Substitutions in an antibody Fv against a bacterial DUF4099 domain-containing protein

The target is a bacterial DUF4099 domain-containing protein, or one domain of it: MNQNDNRIFRKEDLDWKELETIGIHKEELEKSGDMELLLQGEETETVPLKIRTSALRLTMDATLRITVGTDGKPVMEINGISPEAESEAGG

The starting Fv is: VH: QVQLVQSGAEVKKPGASVKVSCKASGYTFTSHFMHWVRQAPGQGLEWMGRIDPNYGNAKYAPRLQDRVTMTRDTSTSTVYMELSSLRSEDTAVYYCARSHKVSIVYWGQGTTVTVSS VL: DVVMTQSPLSLPVTLGQPASISCKSSQSLVSSGGYNLLNWFQQRPGQSPRRLIYWASTRDSGVPDRFSGSGSGTDFTLKISRVEAEDVGVYYCMQLLLSILTFGQGTRLEIK

Backbone model:
């Protein structure tokens, strides 16, 4: 019964079985501290993803964020890292 | 191999602004948050905020949010912290520090900012 | 905001003797996965801070085994089993549960 008042999502509202198949591992996110950011609606640092299906092999760097889908249920948003981010003026 | 090299010491008058830089090397600059932590003479560490160098957005400590701005330049792998409306109590050593997973692991050498009349 | 309270603030220790530093948080630091999101840092005189302990009890690489962390929830302890001269400095706990990070006030360890 740990009450973190800043959490806006619940871990159990996501399909972790599905997320595991695309390289998003619940235990790794918990160990890294990324899970706490995610449950507060924050975006993670860059994580490496390895996505392997029968038709697809994809290795990429991305950031993660939990958002609300069109049906009102939490979903994992995966944002790929732009190659041009290093050239953008940060001013 | 990770290195964080900060700009040199600054002496400022009350009411001025200071902008401290932190140049990163030895890793992918945009992949990790960068934090700023300060330490007044003889005092403890105070977290000021962090910037996500990938998107450029920042989160600030509530005590400082009205006076602090964090930015970055991805072409030079450099983050900046600017503190405005300086007061004598802002005299401190300012550190940049890079996160790794659940923690702050790599620290810059510190930049001394002295605010005196 | 989470308030982190360390005790003692000043800790004179005889060389070779144990030292114990307490850190208490105003709220539980247990993550959704059951991890204690509490780190310990050492700052030697004239140096930048260095991480010693993460997850409340896991020693960082290169940290001597005379350092140990323990505790859970709101109460945490850093212990040095036999203090050496190189251990002089200030020790800080820091919470990582929230996206706003908070340090304790620091404990200054001195050799008497």
């Amino acid at each position: 019964m740990n009450q973190n008042d800043n959490r806006i999502f619940r871990k159990e509202d996501l399909d972790w079985k599905e997320l595991e198949t695309i390289g998003i591992h619940k235990e790794e996110l918990e160990k890294s501290g990324d899970m706490e950011l995610l449950l507060q609606g924050e975006e993670t640092e860059t994580v490496p993803l390895k996505i392997r299906t029968s038709a697809l092999r994809l290795t990429m760097d991305a950031t993660l964020r939990i958002t609300v889908g069109t049906d009102g249920k939490p979903v994992m948003e995966i944002n790929g890292i732009s190659p041009e981010a290093e050239s953008e003026a940060g001013g | 191999q990770v290195q964080l090299v900060q700009s040199g010491a600054e002496v400022k008058k009350p009411g001025a602004s200071v902008k401290v830089s932190c140049k990163a090397s030895g890793y992918t600059f945009t992949s990790h948050f960068m934090h700023w932590v300060r330490q007044a003479p003889g005092q403890g560490l105070e977290w000021m905020g962090r910037i996500d160098p990938n998107y450029g957005n920042a989160k600030y400590a509530p005590r400082l949010q009205d006076r602090v701005t964090m930015t970055r330049d991805t072409s030079t792998s450099t983050v900046y912290m600017e503190l405005s409306s300086l007061r004598s109590e802002d005299t401190a050593v300012y550190y940049c520090a890079r996160s790794h997973k659940v923690s702050i692991v790599y620290w810059g050498q510190g930049t001394t900012v002295t605010v005196s009349s | 905001d989470v308030v982190m309270t360390q005790s003692p603030l000043s800790l004179p220790v005889t060389l070779g003797q144990p030292a114990s530093i307490s850190c208490k948080s105003s709220q539980s630091l247990v993550s959704s996965g059951g991890y204690n999101l509490l780190n310990w840092f050492q700052q030697r005189p004239g140096q930048s801070p260095r991480r010693l302990i993460y997850w409340a009890s896991t020693r960082d690489s290169g940290v001597p085994d005379r350092f140990s962390g323990s505790g859970s929830g709101t109460d945490f302890t850093l212990k040095i089993s036999r203090v050496e001269a190189e251990d002089v400095g200030v020790y800080y706990c820091m919470q990582l549960l929230l996206s706003i990070l908070t340090f304790g006030q620091g404990t200054r360890l001195e050799i008497k």

The site combines a mostly helical stretch from E30 to Q40, an acidic loop from E42 to T46, and outlying residues such as N6, K11 and T63. The light chain mainly faces the helical stretch, and the heavy chain the loop. Binder residues carry the prefix H: or L:, target residues have none, and numbering is sequential along each chain. All structures and binding outcomes here are computed, with no experiments behind them.

Trial 1 changes Y to L at position L:35 in CDR-L1, where the tyrosine lies against E30 and K31. This tends to worsen predicted binding greatly compared with the start. The variant cannot be placed reliably on the target, which suggests that leucine is a poor stand-in for the broad ring.

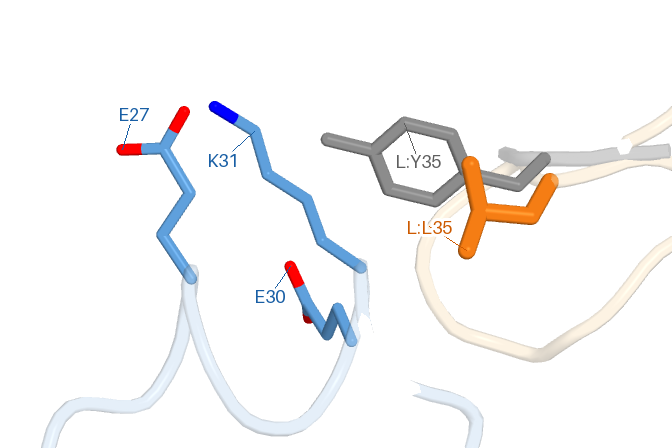
Y to L at position L:35, overlaid on the earlier pose, with the old side chain gray, the new one orange and target E27, E30 and K31 blue. Dashes in these pictures mark polar contacts in a single prediction; the text follows the consensus of the predictions, so the two can differ.

Trial 2 changes S to Y at position H:99 in CDR-H3, whose serine hydrogen-bonds to E45. Under this variant, interaction with the target is predicted to be disfavoured. No dependable binding mode emerges. Tyrosine also has a hydroxyl, but probably holds it too far out on too bulky a side chain.

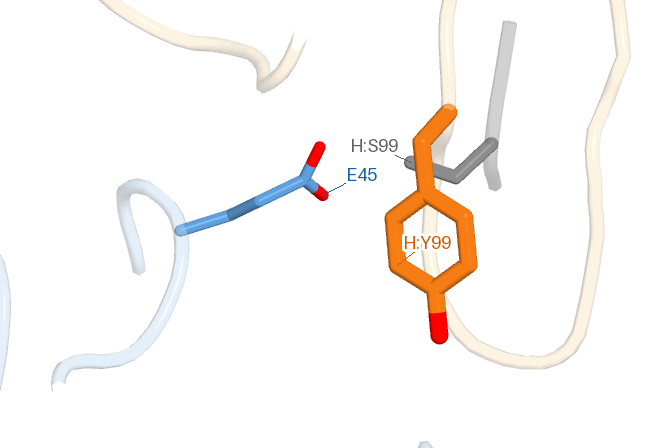
S to Y at position H:99, beside target E45.

Trial 3 changes Y to T at position L:35, again replacing the ring against E30 and K31. Relative to the running best, still the start, this is predicted to be highly detrimental to binding. The placement is again uncertain. Neither a hydrophobic nor a small polar replacement serves, so the aromatic surface probably matters.

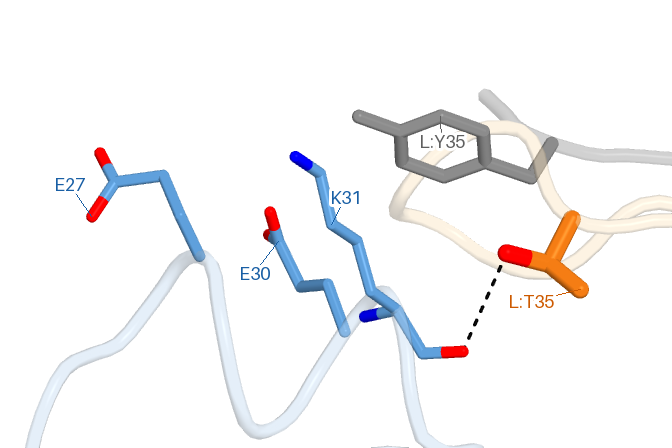
Y to T at position L:35, with target E27, E30 and K31.

Trial 4 changes S to A at position L:99 in CDR-L3, where serine only grazes L37, Q40 and E42. The mutant is expected to bind more avidly, and becomes the running best. Alanine now rests against E42, as does H:K59, although H:D52 comes near the like-charged E43. A methyl may fit better here than a hydroxyl without a steady partner.

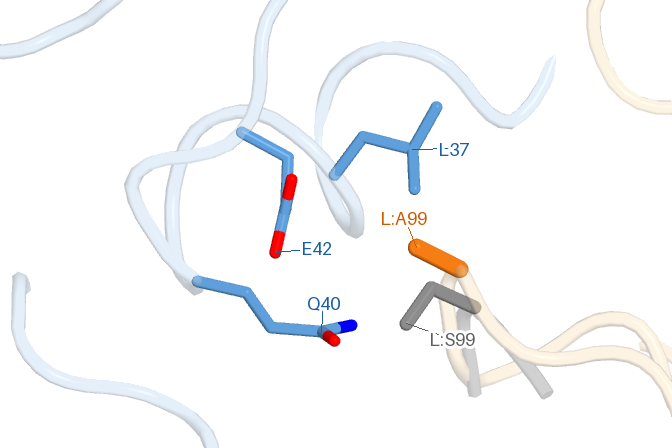
S to A at position L:99, with target L37, Q40 and E42.

Trial 5 changes L to T at position L:98, where leucine leans on N6. As a result, predicted affinity is neither appreciably gained nor lost, and leucine stays. Threonine only brushes N6, L37 and Q40, while E43 gains contact with H:F33 and a salt bridge with H:R50, perhaps offsetting the lost packing.

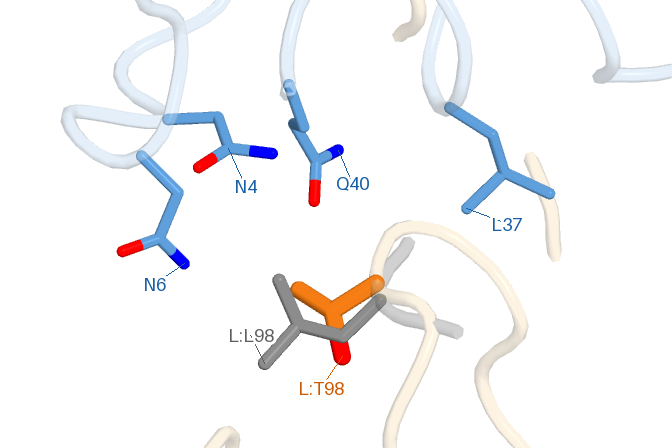
L to T at position L:98, with target N4, N6, L37 and Q40.

Trial 6 changes G to S at position L:33 in CDR-L1, in marginal contact with K11 and E30. This makes for a worse predicted binder. Serine hydrogen-bonds to both and presses against E30, but the pose shifts and L:S32 loses its packing with K11. The new bonds apparently do not repay the cost of accommodating a side chain.

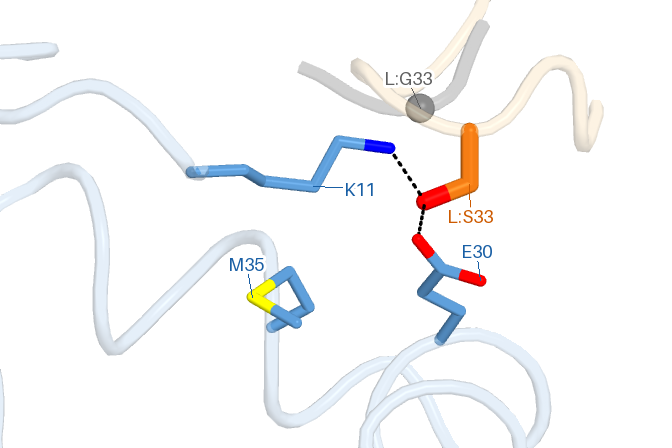
G to S at position L:33, with target K11, E30 and M35.

Trial 7 combines K to R at position H:59 with S to F at position L:32. The lysine lies against E42 in a salt bridge, and the serine contacts K11 and makes backbone hydrogen bonds to K11 and E36. The pair tends to worsen predicted binding severely, leaving no trustworthy pose. Crowding of CDR-L1 by phenylalanine is plausible, but neither substitution is tested alone.

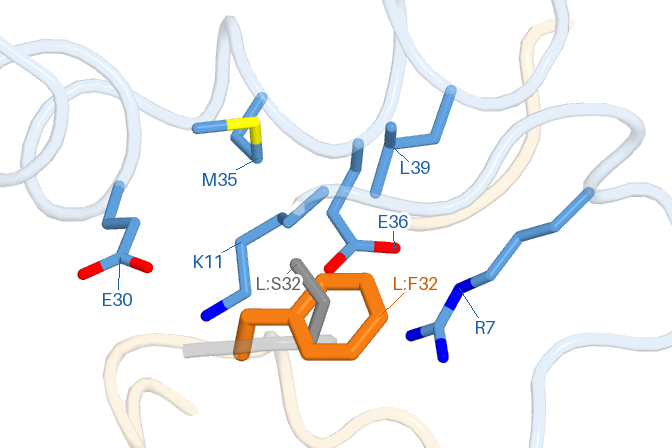
S to F at position L:32, with target residues including K11, E30 and E36.

Trial 8 changes N to H at position H:54 in CDR-H2, which sits against I81. Under this variant, interaction is predicted to be favoured, and it becomes the running best. Histidine has the same partner, so the contacts do not explain the gain, though its ring may cover the isoleucine better.

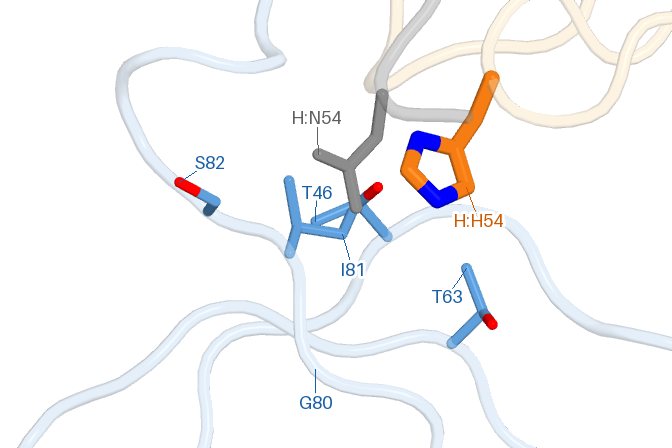
N to H at position H:54, with target residues including T46, T63 and I81.

Trial 9 changes S to N at position H:103, a CDR-H3 residue with no persistent target contact. Relative to the running best, this is predicted to be roughly neutral for binding, and it is not adopted. Asparagine finds no partner either, and H:S31 loses its packing with T46 at little apparent cost.

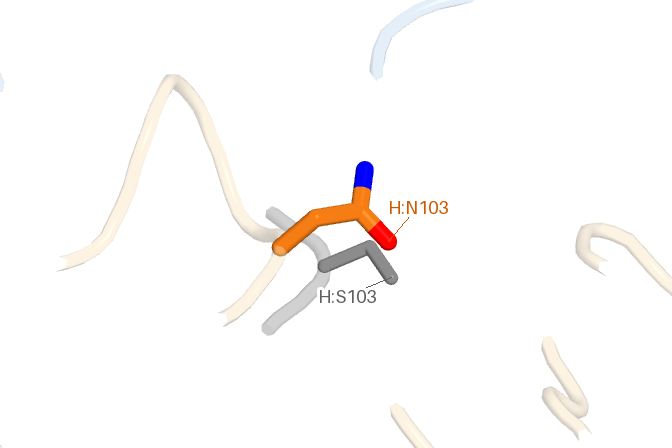
S to N at position H:103, with no target residue near enough to draw.

Trial 10 pairs S to N at position H:103 with L to R at position L:101 in CDR-L3. Neither old residue consistently reaches the target. The double mutant is expected to bind more avidly than the running best, and both substitutions carry forward. H:N103 skims S32, L:R101 skims L37, and H:H32 settles against E45. Since the asparagine alone is neutral, the arginine seems to matter, by itself or in combination. Its charge may suit this acidic surface, though it forms no salt bridge.

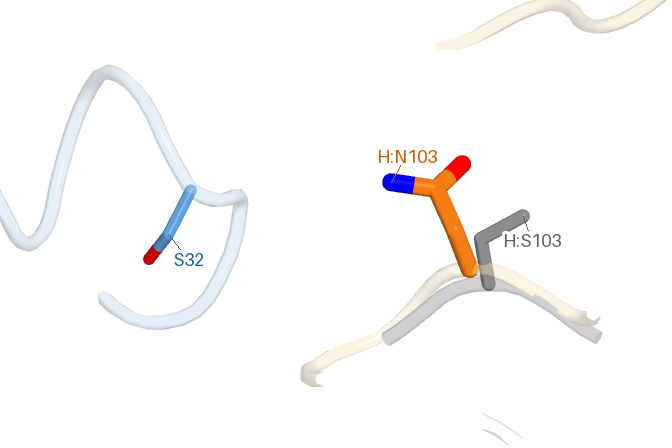
S to N at position H:103, beside target S32.

Trial 11 combines K to N at position H:101 with W to A at position L:55 in CDR-L2. The lysine touches S32 and makes a backbone hydrogen bond to E45, while the tryptophan covers G33 and hydrogen-bonds to the K31 backbone. As a result of the pair, predicted affinity is lost. Asparagine keeps the lysine's contacts, whereas alanine keeps none of the tryptophan's. That points toward the missing ring, but the lost positive charge could also contribute.

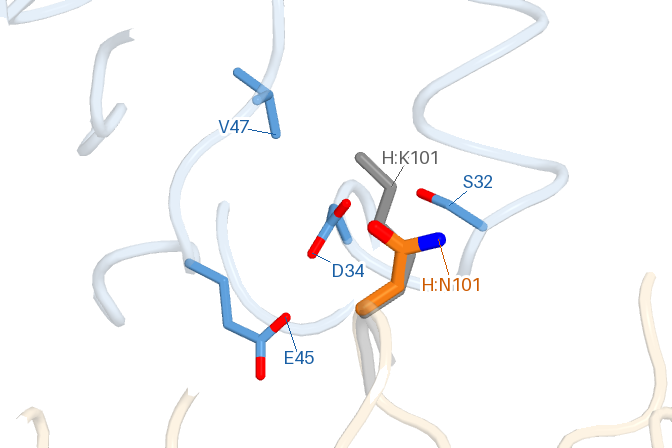
K to N at position H:101, with target S32, D34, E45 and V47.

Trial 12 changes F to T at position H:33 in CDR-H1, which lies across T44 and E45 and makes a backbone hydrogen bond to E45. This makes for a far worse predicted binder. Threonine keeps that bond and adds another to E45, but the pose moves, H:H32 lets go of E45, and H:S31 loses its backbone pairing with T46. The ring probably helps seat the whole loop.

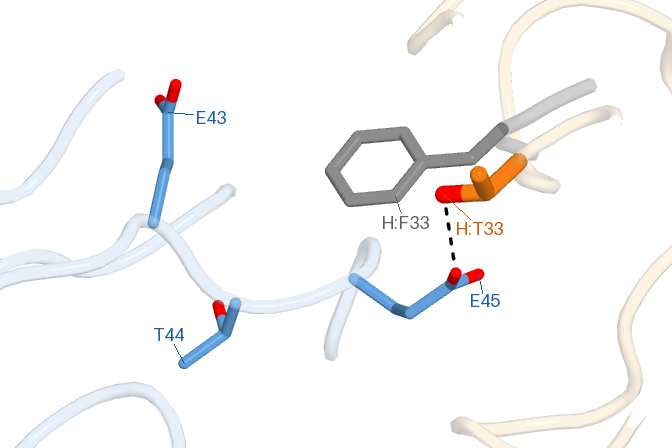
F to T at position H:33, with target E43, T44 and E45.

For trial 13, consider L to F at position L:37, a CDR-L1 leucine resting on E36. This tends to worsen predicted binding. Phenylalanine reaches G33 as well as E36, but L:W55 loses its hydrogen bond to the K31 backbone. The larger ring may intrude on the tryptophan, which already covers G33.

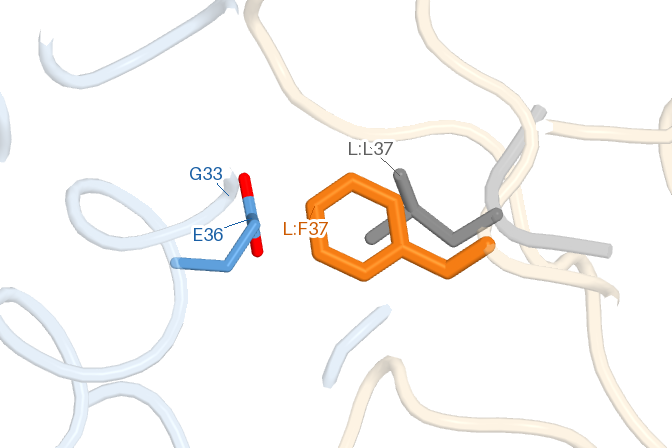
L to F at position L:37, with target G33 and E36.

Trial 14 changes L to D at position L:98, the leucine against N6. Under this variant, interaction is predicted to be disfavoured. Aspartate hydrogen-bonds to N6, but packing is lost between H:S31 and T46 and between L:S31 and E36. Because neutral threonine is tolerated here, the likelier problem is a negative charge facing an acidic surface.

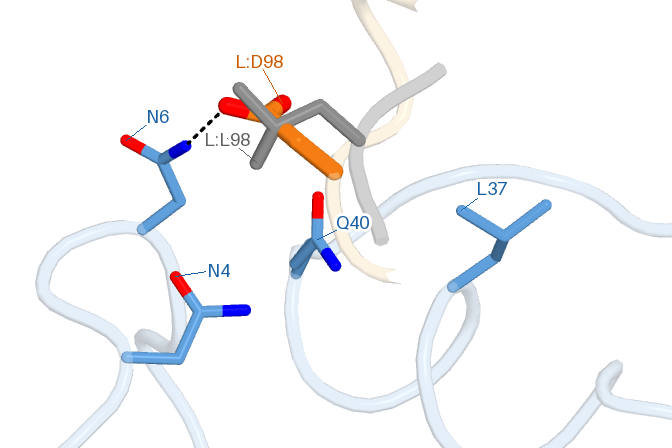
L to D at position L:98, with target N4, N6, L37 and Q40.

Trial 15 changes H to K at position H:100 in CDR-H3, in faint contact with E45. This is predicted to be about neutral for binding, so the running best stands. Lysine makes no lasting contact, and the backbone bond between H:S31 and T46 disappears. Added positive charge does not seem to help automatically.

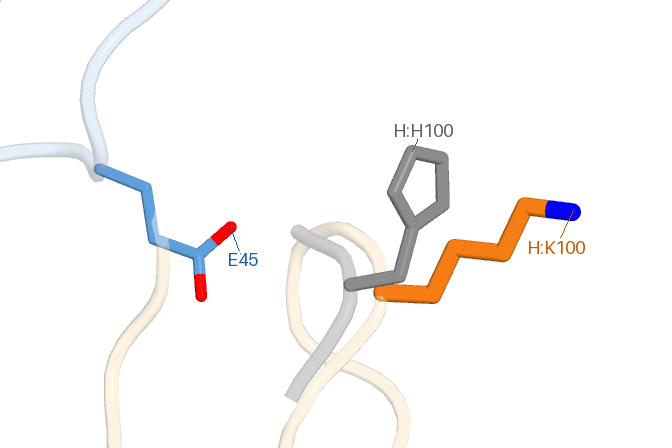
H to K at position H:100, beside target E45.

Trial 16 changes F to L at position H:33, the ring over T44 and E45. The mutant is expected to bind far less avidly than the running best. Leucine still touches E45 but lacks the T44 contact and the backbone hydrogen bond, and H:H32 again loses its packing with E45. Together with the threonine result, this suggests that the flat ring matters beyond simple hydrophobicity.

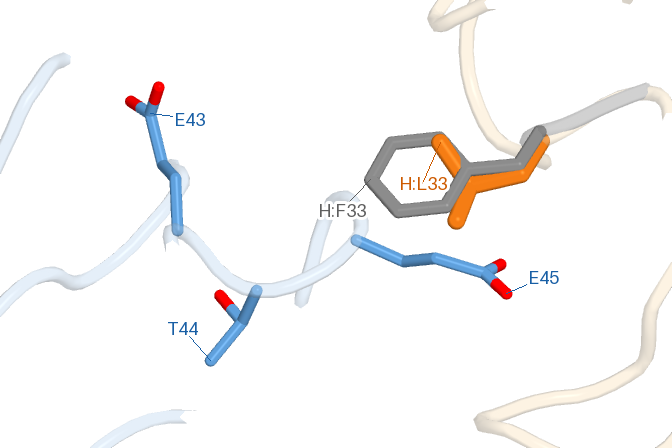
F to L at position H:33, with target E43, T44 and E45.

Trial 17 changes S to N at position L:31 in CDR-L1, where serine nestles against E36. As a result, a great deal of predicted affinity is lost. Asparagine hydrogen-bonds to the E30 backbone instead, and L:S32 trades its backbone bonds to K11 and E36 for other hydrogen bonds to K11 and E30. The longer side chain probably pulls the loop out of register.

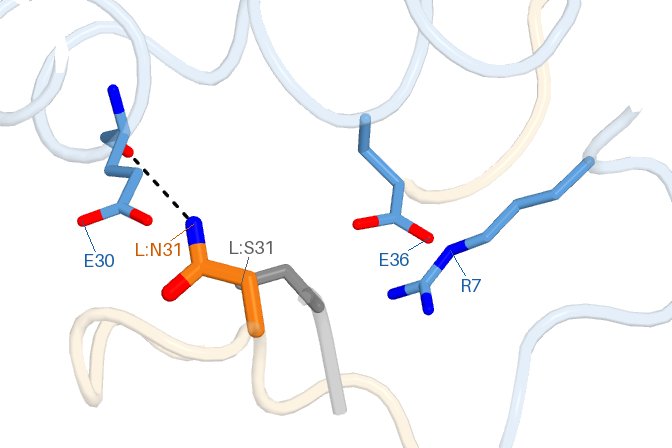
S to N at position L:31, with target R7, E30 and E36.

Trial 18 combines S to H at position H:99 with V to L at position H:102. The serine hydrogen-bonds to E45, and the valine fits against G33, D34 and L37. The pair makes for a much worse predicted binder. In a shifted pose, histidine hardly reaches E45, leucine lies against S32, and H:H32 loses E45. Both replacements are larger and may crowd CDR-H3, but their effects cannot be separated.

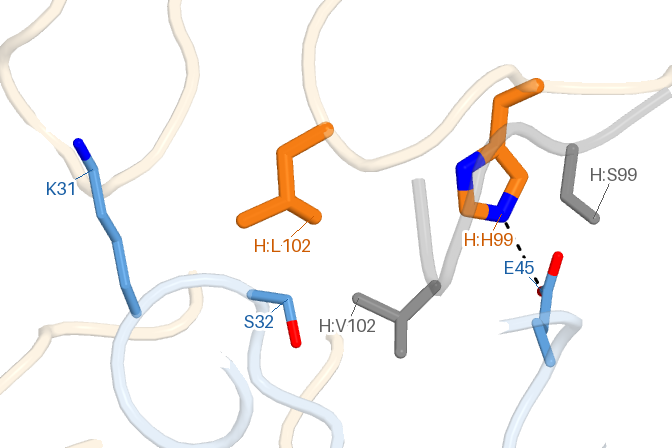
V to L at position H:102 and S to H at position H:99, with the old binder overlaid on the new pose beside target K31, S32 and E45.

The overall best is the design from trial 10, predicted to bind far better than the start. It carries S to A at position L:99, N to H at position H:54, S to N at position H:103 and L to R at position L:101.

Its sequence is: VH: QVQLVQSGAEVKKPGASVKVSCKASGYTFTSHFMHWVRQAPGQGLEWMGRIDPHYGNAKYAPRLQDRVTMTRDTSTSTVYMELSSLRSEDTAVYYCARSHKVNIVYWGQGTTVTVSS VL: DVVMTQSPLSLPVTLGQPASISCKSSQSLVSSGGYNLLNWFQQRPGQSPRRLIYWASTRDSGVPDRFSGSGSGTDFTLKISRVEAEDVGVYYCMQLLLAIRTFGQGTRLEIK

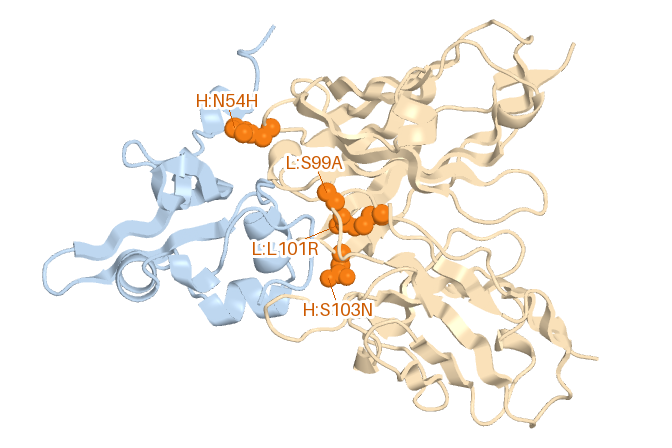
The whole final complex, with the target pale blue, the binder pale orange and the side chains that differ from the start as orange spheres.

On the acidic loop, the predictions favour a close grip around E45: an aromatic ring at H:33, a small hydrogen-bonding residue at H:99, and H:H32 alongside. Around that core, H:S31 pairs with the T46 backbone, H:K59 forms a salt bridge with E42, and H:Y55 covers E43 and T63. Histidine is preferred to asparagine at H:54 against I81, and alanine to serine at L:99 against E42.

On the helical stretch, they favour tyrosine at L:35 over E30 and K31, leucine at L:37, and a compact CDR-L1, with serine at L:31 and glycine at L:33 flanking the backbone bonds of L:S32. Keeping L:S32, L:W55 and H:V102 also looks preferable, as does having L:R101 with H:N103, though that evidence comes from paired substitutions.

The predictions argue against removing the aromatic anchors, enlarging closely fitted side chains, or putting a negative charge at L:98. They also give little reward for a new hydrogen bond that comes at the expense of neighbouring contacts.